Side-chain swaps in a nanobody modelled against tellurite resistance protein TehB

Target, TehB from Burkholderiales (possibly a single domain of the protein): MTCSPHPAAVTAAPSAWVQRFAHLLPPGAQVLDLACGSGRHARWLAAQGHAVTGVDRDAHALAALPPEVDTLVADLENAPWPLPDRHFDAVVVTNYLWRPLWPQVLASIRPGGVLLYETFAQGNAAYGKPSRPDFLLAPGELLQVCAGWTVVAYEHGLLRQPERVVQRVAAIAPGLTASPPVALSA

Starting binder, a 126-residue nanobody: QVQLVESGGGLVQAGDSLRLSCAASGRIFTLRAVAWFRQAPGKEREFVAAITWNHGFPYYADSVRGRFTISKDNAKNTVNLRMNSLKSEDTAIYYCAAPRQPLYYLRYLPSEFDYWGQGTQVTVSS

Backbone model:
Amino acid sequence: MTCSPHPAAVTAAPSAWVQRFAHLLPPGAQVLDLACGSGRHARWLAAQGHAVTGVDRDAHALAALPPEVDTLVADLENAPWPLPDRHFDAVVVTNYLWRPLWPQVLASIRPGGVLLYETFAQGNAAYGKPSRPDFLLAPGELLQVCAGWTVVAYEHGLLRQPERVVQRVAAIAPGLTASPPVALSA
Amino acid sequence: QVQLVESGGGLVQAGDSLRLSCAASGRIFTLRAVAWFRQAPGKEREFVAAITWNHGFPYYADSVRGRFTISKDNAKNTVNLRMNSLKSEDTAIYYCAAPRQPLYYLRYLPSEFDYWGQGTQVTVSS
């Protein structure tokens, strides 16, 4: 074995939100982990058999991901959307907010596809960084972004260990036909 | 190490189609992507198209989008470039290449690719 495994350093757990709602994904789903960093979600979802694409500006973080995760180095803020011809069964975004991307993120999700989004929100300045309003979701912002979508779950509030204020959503893009009710838990 | 071998080049007329193939061998389990580059006389090598190795997602240069299609045949470990509506400007030596590192969107520089084939000539006459 010639690889340099870093299981303790690179295996930070996926967020509880992603874990709770991963059951919404069909088997072998095509998933985008946007601004994925070291890829804690990409690794976890790929281990469950999903076809995951990880996008981040940090080439070193992406190079550490296992080969079954497709990776693309991209500057999401100062370059065009890197996936204009790709559509996904799910998009996962955590700890990242760049509002000009919203139209591209939503358009990249197939009808009936899933958005899992979790990041810092108003109130976080009392606990740490980010603290500037332009890096924090406003109350209800993810609900407004997902207007017309089926919101399976939405939260805005304080998490502990560490203390931080987040907003998060699990939402399903409009489909072509009526869908059966979704399970709120696996 | 990975070896890449191109085939399928030739002389065609403008408007014709042509299919290039890139056969990969060796330690192919380490591949992340395979790309096609081309080099016209007196010019630098330029990116044409790439495809991810494991899941087959394609990327194209703007100059070929809509005319060229990149695909992967998993059974043969080959990457194919179908070139339709060829123009004289497409005349070049076409190279198959693979990086050891993740692909950079919009950079696709030859210096970021580690494995190269020998090239195959495509000539499009008017």

Residues were numbered sequentially along each chain, not by an antibody scheme. The target site comprised strand residues Ala51 to Thr53 and Asp70 to Val73, helical residues Ala59, Leu62 and Ala63, and loop residues including Pro67, Glu68, Pro82, Leu83 and Arg86. Of the binder's three recognition loops, CDR1 initially reached the helix, CDR2 lay around target Asp70, and CDR3 ran alongside target Val73.

All structures and binding effects were computed, not measured, with outcomes judged by a model's score for the interface. Each variant was built on and compared with the reference, the best design up to that point.

Variant 1. Swapping binder arginine 32 to tryptophan, phenylalanine 57 to tryptophan, leucine 103 to valine and tyrosine 104 to methionine was predicted to be very harmful. The model could no longer place the binder reliably. In the reference, Arg32 had hydrogen-bonded to the backbone of target Ala63, and Phe57 had rested against target Asp70 and Arg86. In CDR3, Leu103 had paired backbones with target Val73, while Tyr104 had touched target Ala59 and Val73. No single swap could be blamed.

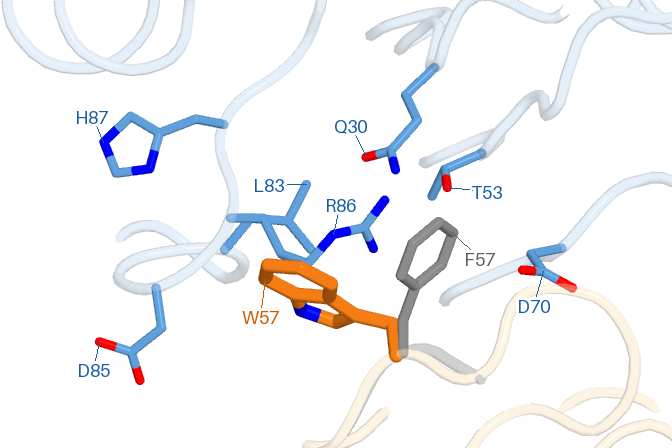
Phenylalanine 57 to tryptophan, laid onto the reference pose near target Asp70 and Arg86, with the old side chain gray, the new one orange and target residues blue. Only one of the repeated predictions is pictured each time, with dashes for its possible hydrogen bonds; some don't hold up in repeat predictions, and the text doesn't count them.

Variant 2. With binder leucine 106 to proline in CDR3, the modelled interaction got much stronger, and this variant became the reference. Leu106 had leaned on target Pro80, whereas the proline made no lasting contact. Instead, binder Tyr105 reached Pro80 and binder Tyr59 gained a hydrogen bond to target Arg86, although Tyr104 lost target Ala59. The benefit therefore seemed indirect, perhaps because removing the leucine let its neighbours settle differently.

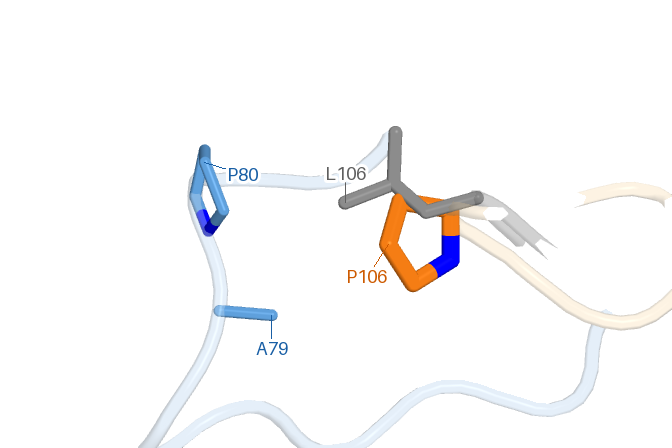
Leucine 106 to proline beside target Ala79 and Pro80.

Variant 3. Binder arginine 32 to glycine was far inferior by the computed score. No dependable pose remained. The long CDR1 arginine had donated a hydrogen bond to the backbone of target Ala63, which glycine had no side chain to reach. Loss of this link to the helix was a plausible cause, possibly compounded by a more flexible loop.

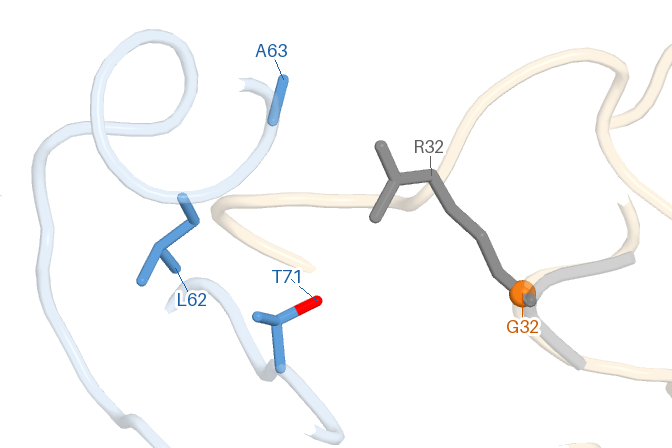
Arginine 32 to glycine, laid onto the reference pose near target Leu62, Ala63 and Thr71.

Variant 4. The binder swaps isoleucine 28 to threonine, threonine 30 to serine, proline 106 to glycine and proline 110 to glutamate were together predicted to be harmful. None of these CDR1 and CDR3 positions held a persistent contact before or after. Elsewhere, binder His55 traded its side-chain hydrogen bond to target Asp70 for a backbone one. Binder Tyr104 regained target Ala59, but Phe57 lost target Gln30 and Tyr59 lost target Leu83. The swaps presumably acted through loop shape.

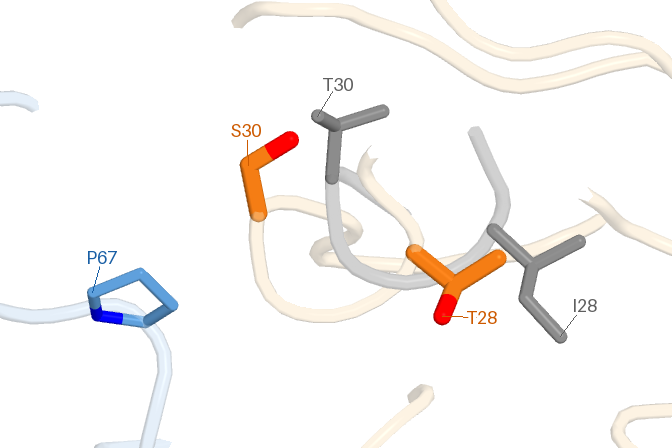
Threonine 30 to serine and isoleucine 28 to threonine, with target Pro67.

Variant 5. Changing binder glutamine 101 to phenylalanine left the modelled interaction about the same, and the swap was not kept. The CDR3 glutamine had only grazed target Ala63, while the aromatic ring sat against it. Extra nonpolar contact with this small helical residue apparently added little.

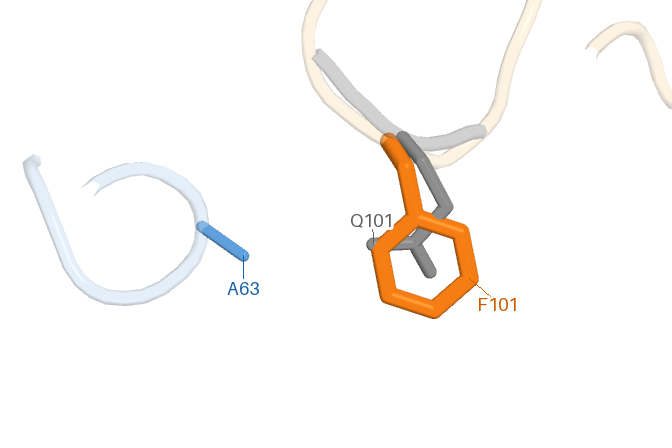
Glutamine 101 to phenylalanine beside target Ala63.

Variant 6. Binder threonine 52 to alanine was predicted to be very harmful. The binder's position became uncertain. This CDR2 threonine had both nestled against target Asp70 and hydrogen-bonded to it. A hydroxyl is a good partner for a carboxylate, and alanine offered neither that group nor the same bulk, which likely explained the loss.

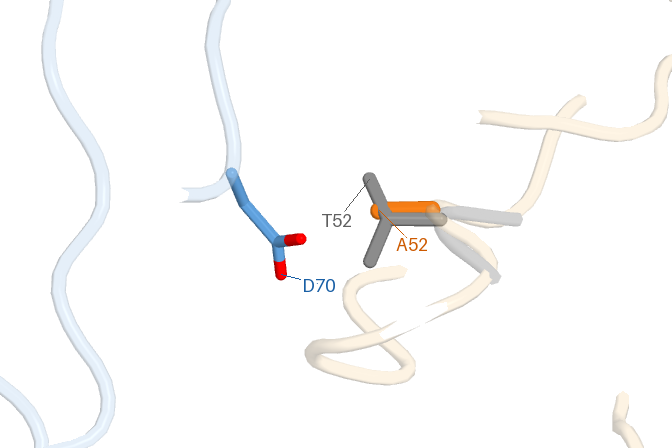
Threonine 52 to alanine, laid onto the reference pose at target Asp70.

Variant 7. The modelled interaction got much weaker with binder phenylalanine 57 to valine, proline 102 to asparagine, leucine 103 to tyrosine and tyrosine 105 to asparagine. No arrangement of the complex could be trusted. Previously, Phe57 had touched target Gln30, Asp70 and Arg86, and Pro102 had covered target Leu62, Ala63 and Val73. Leu103 and Tyr105 had both paired with the backbone of Val73. Placing polar asparagines against a largely nonpolar surface may have hurt, but the swaps could not be separated.

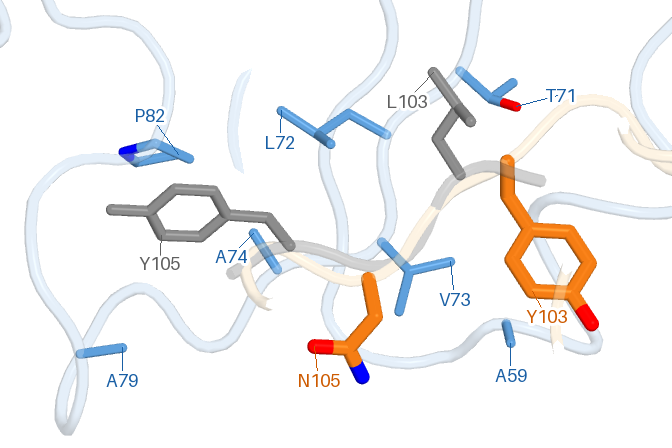
Tyrosine 105 to asparagine and leucine 103 to tyrosine, with target Leu72, Val73, Ala74 and Pro82.

Variant 8. Binder proline 58 to leucine in CDR2 was far inferior by the computed score. The proline had only brushed target Arg86, and the leucine just as lightly brushed Asp85 and Arg86. Binder His55 lost its hydrogen bond to target Asp70. The direct contacts hardly explained so large a drop; the proline's constrained backbone may have been holding CDR2 in shape.

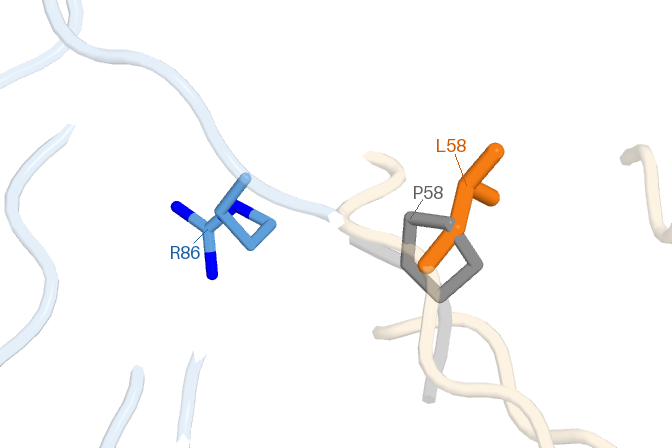
Proline 58 to leucine beside target Arg86.

Variant 9. Swapping binder histidine 55 to isoleucine made the modelled interaction much weaker. Isoleucine still lay against target Ala51 and Asp70 but could not hydrogen-bond to the aspartate as histidine had. Binder Phe57 also lost target Gln30, and Tyr59 lost its bond to target Arg86, while Arg32 gained one to the backbone of target Leu65. A purely nonpolar side chain seemed a poor neighbour for the carboxylate.

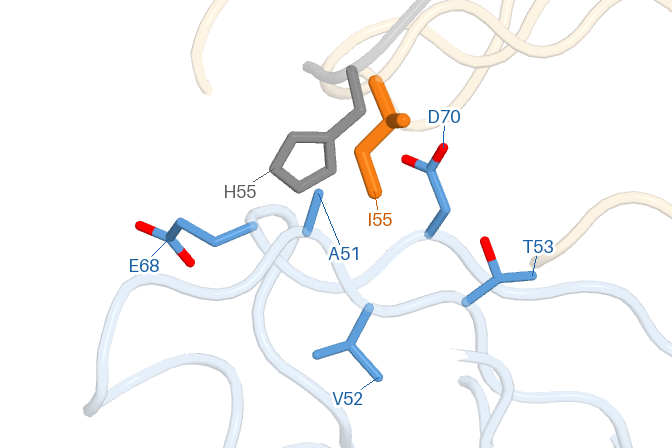
Histidine 55 to isoleucine among target Ala51, Glu68 and Asp70.

Variant 10. Binder tyrosine 105 to valine was predicted to be helpful and gave the next reference. Valine kept the backbone pairing with target Val73 and the contacts with Leu72 and Pro82, but gave up the tyrosine's hydrogen bonds to the backbone of Pro80 and Trp81. Binder Leu103, Pro106 and Tyr59 gained contact with target Leu72, Pro82 and Arg86, respectively. Valine favors an extended backbone, and its smaller size may have allowed a closer fit. Binder Asn54 and His55 lost hydrogen bonds to target Pro67 and Asp70, so that histidine bond alone probably did not explain variant 9.

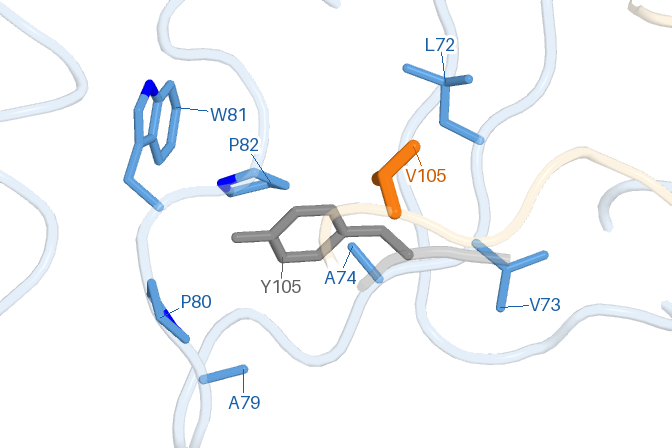
Tyrosine 105 to valine beside target Leu72, Val73, Pro80 and Pro82.

Variant 11. A design combining binder arginine 32 to tyrosine, asparagine 54 to isoleucine, phenylalanine 57 to aspartate and leucine 103 to methionine was far inferior by the computed score. The model found no convincing placement. Arg32 had hydrogen-bonded to target Ala63 and Thr71, and Asn54 had skimmed Pro67, Glu68 and Asp70. Phe57 had touched target Gln30, Ala51 and Arg86, and Leu103 had met Leu72 and Val73. Losing the arginine or bringing a negative charge near Asp70 could each have contributed.

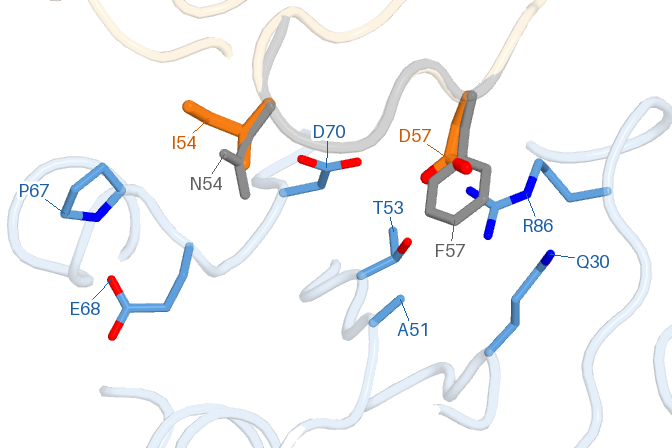
Phenylalanine 57 to aspartate and asparagine 54 to isoleucine, laid onto the reference pose near target Glu68, Asp70 and Arg86.

Variant 12. Binder arginine 32 to lysine, phenylalanine 57 to leucine, proline 102 to threonine and tyrosine 104 to lysine were jointly predicted to be very harmful. Lys32 kept the positive charge but lost the hydrogen bonds to target Ala63 and Thr71, only glancing off Asp70. Leu57 shifted toward target Thr53 and Phe88, Thr102 left the helix and bonded to target Thr71, and Lys104 still touched target Val73. Binder Tyr59 lost target Arg86. Charge alone apparently did not reproduce the arginine's contacts, though its share of the decline was unknown.

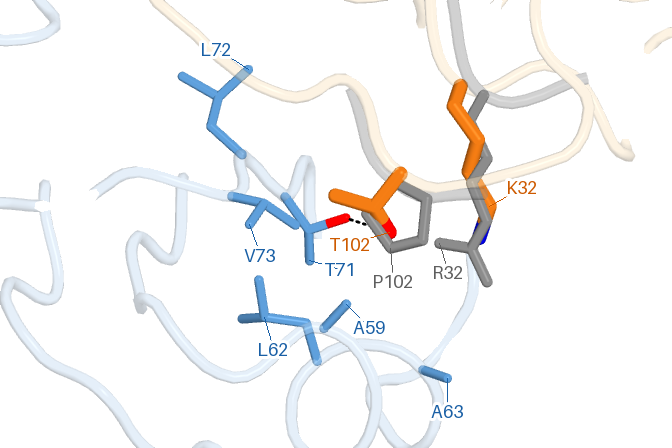
Proline 102 to threonine and arginine 32 to lysine near target Leu62, Ala63, Thr71 and Val73.

Variant 13. With binder phenylalanine 57 to isoleucine, glutamine 101 to glutamate, proline 106 to glycine and glutamate 112 to aspartate, the modelled interaction got stronger. All four were carried into the new reference. Ile57 exchanged target Gln30 and Ala51 for Thr53 and Leu83 while keeping Arg86. Glu101 lightly met target Ala63, Gly106 gave up target Pro82, and position 112 stayed clear of the target. Binder Asn54 gained hydrogen bonds to target Asp70 and the Pro67 backbone, while Tyr59 lost Leu83 and Arg86. A better-seated CDR2 was one possible reason, but no swap could be credited individually.

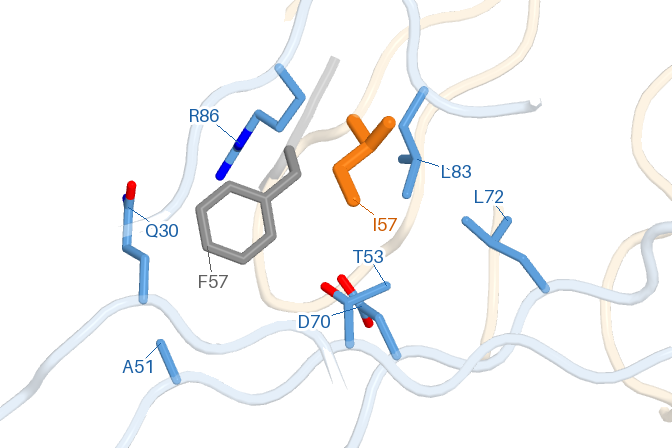
Phenylalanine 57 to isoleucine among target Thr53, Asp70, Leu83 and Arg86.

Variant 14. Binder threonine 52 to lysine was far inferior by the computed score. The binder no longer had a well-defined position. Although lysine could in principle form a salt bridge with target Asp70, it was probably too long for the space in which threonine had made its close hydrogen bond.

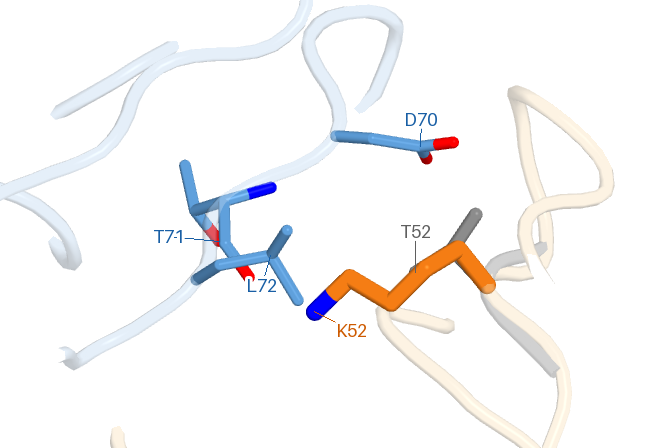
Threonine 52 to lysine, laid onto the reference pose near target Asp70, Thr71 and Leu72.

Variant 15. Binder threonine 52 to aspartate was predicted to be very harmful. Again no reliable complex emerged. Aspartate was closer to threonine in size, but replaced the hydrogen-bond donor with a charge likely to repel target Asp70. Together with the alanine and lysine results, this suggested a need for a small, neutral donor.

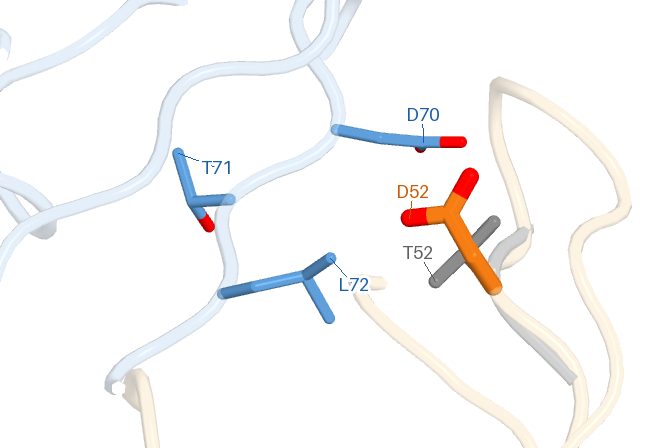
Threonine 52 to aspartate, laid onto the reference pose near target Asp70, Thr71 and Leu72.

Variant 16. The modelled interaction got much weaker after binder arginine 32 to histidine, isoleucine 57 to threonine, glutamate 101 to aspartate and leucine 103 to tyrosine. None of the new residues kept a stable contact, so their predecessors' links to target Ala63, Thr53, Leu83, Leu72 and Val73 were gone. Binder His55 and Gly56 also lost their backbone hydrogen bonds to target Arg86. Losses across all three loops suggested that the binder had left its site, with no single cause identifiable.

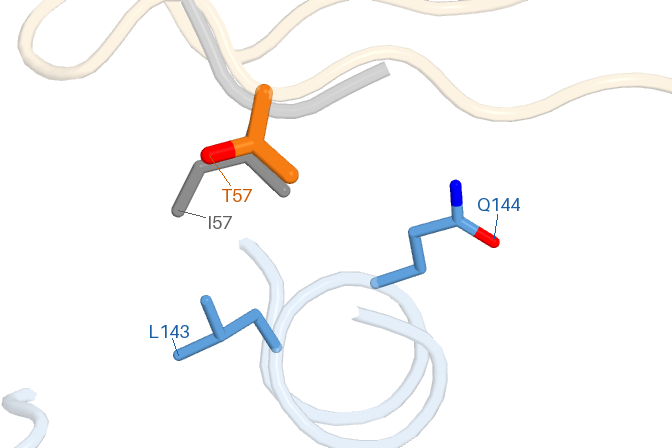
Isoleucine 57 to threonine, with the old binder laid onto the new pose, near target Leu143 and Gln144.

Variant 17. Binder proline 102 to threonine was predicted to be harmless but brought no gain, and was not kept. Threonine gave up target Leu62 and Ala63, hydrogen-bonded to Thr71 and touched Leu72 and Val73. Binder Arg32 moved from target Ala63 and Thr71 to the backbone of Leu65, Pro66 and Val69. One set of contacts seemed to compensate for the other, making this swap an unlikely sole cause of the decline in variant 12.

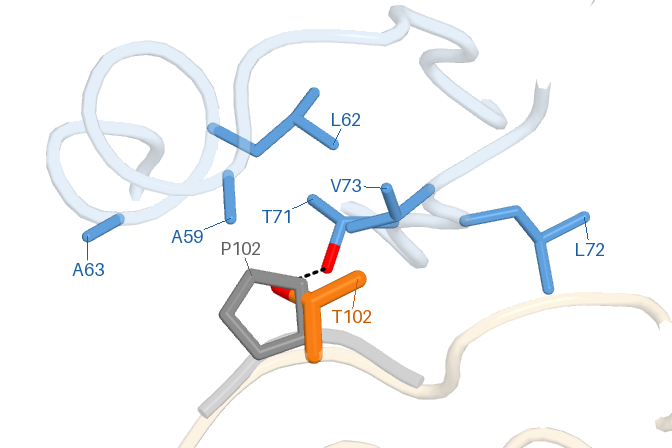
Proline 102 to threonine near target Leu62, Ala63, Thr71 and Val73.

Variant 18. Binder isoleucine 57 to valine was far inferior by the computed score. Valine, one carbon shorter, still touched target Leu83 and Arg86 but no longer reached Thr53, and binder Gly56 lost its backbone hydrogen bond to Arg86. The extra reach of isoleucine appeared to help seat the tip of CDR2.

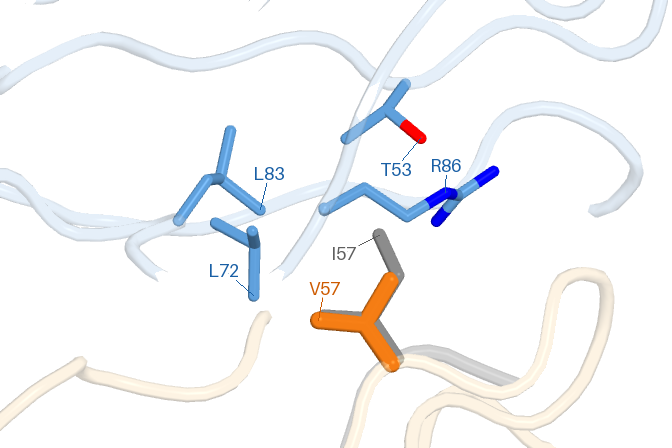
Isoleucine 57 to valine among target Thr53, Leu72, Leu83 and Arg86.

The best design overall was variant 13: QVQLVESGGGLVQAGDSLRLSCAASGRIFTLRAVAWFRQAPGKEREFVAAITWNHGIPYYADSVRGRFTISKDNAKNTVNLRMNSLKSEDTAIYYCAAPREPLYVGRYLPSDFDYWGQGTQVTVSS

It differed from the start by phenylalanine 57 to isoleucine, glutamine 101 to glutamate, tyrosine 105 to valine, leucine 106 to glycine and glutamate 112 to aspartate. It was far superior to the starting nanobody by the computed score, and its interface was modelled with confidence.

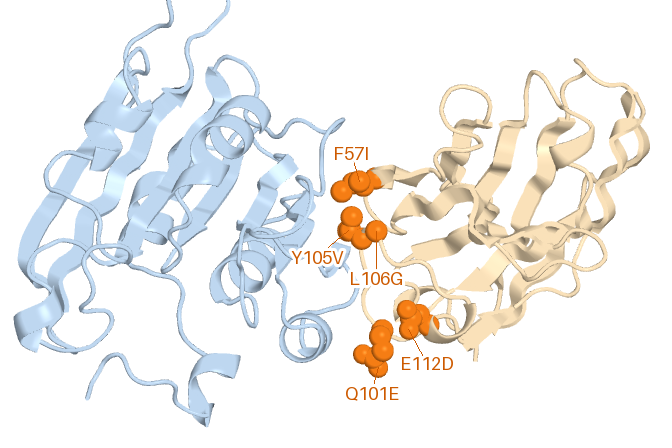
The final complex, with the target pale blue, the binder pale orange and side chains that differ from the start as orange spheres.

Overall, the predictions favored a binder that engaged both ends of the target strand from Asp70 to Val73. Around Asp70 they favored polar side chains: a small hydroxyl-bearing residue at binder position 52, supported by Asn54 and His55. Position 57 needed a nonpolar side chain long enough to reach target Thr53 as well as Leu83 and Arg86. At Val73 they favored backbone pairing through binder Leu103 and Val105, with a compact nonpolar side chain at 105 against target Leu72 and Pro82. Arg32 supplied long-reaching hydrogen bonds to the target backbone and Thr71, and every variant lacking it fared much worse, although only glycine was tried alone.

Binder positions 101 and 102 tolerated some change, and position 106 needed no direct contact. The predictions argued against alanine or a charged residue at 52, isoleucine at 55, shortening Ile57 to valine, and replacing Pro58 with leucine, even though that proline scarcely met the target.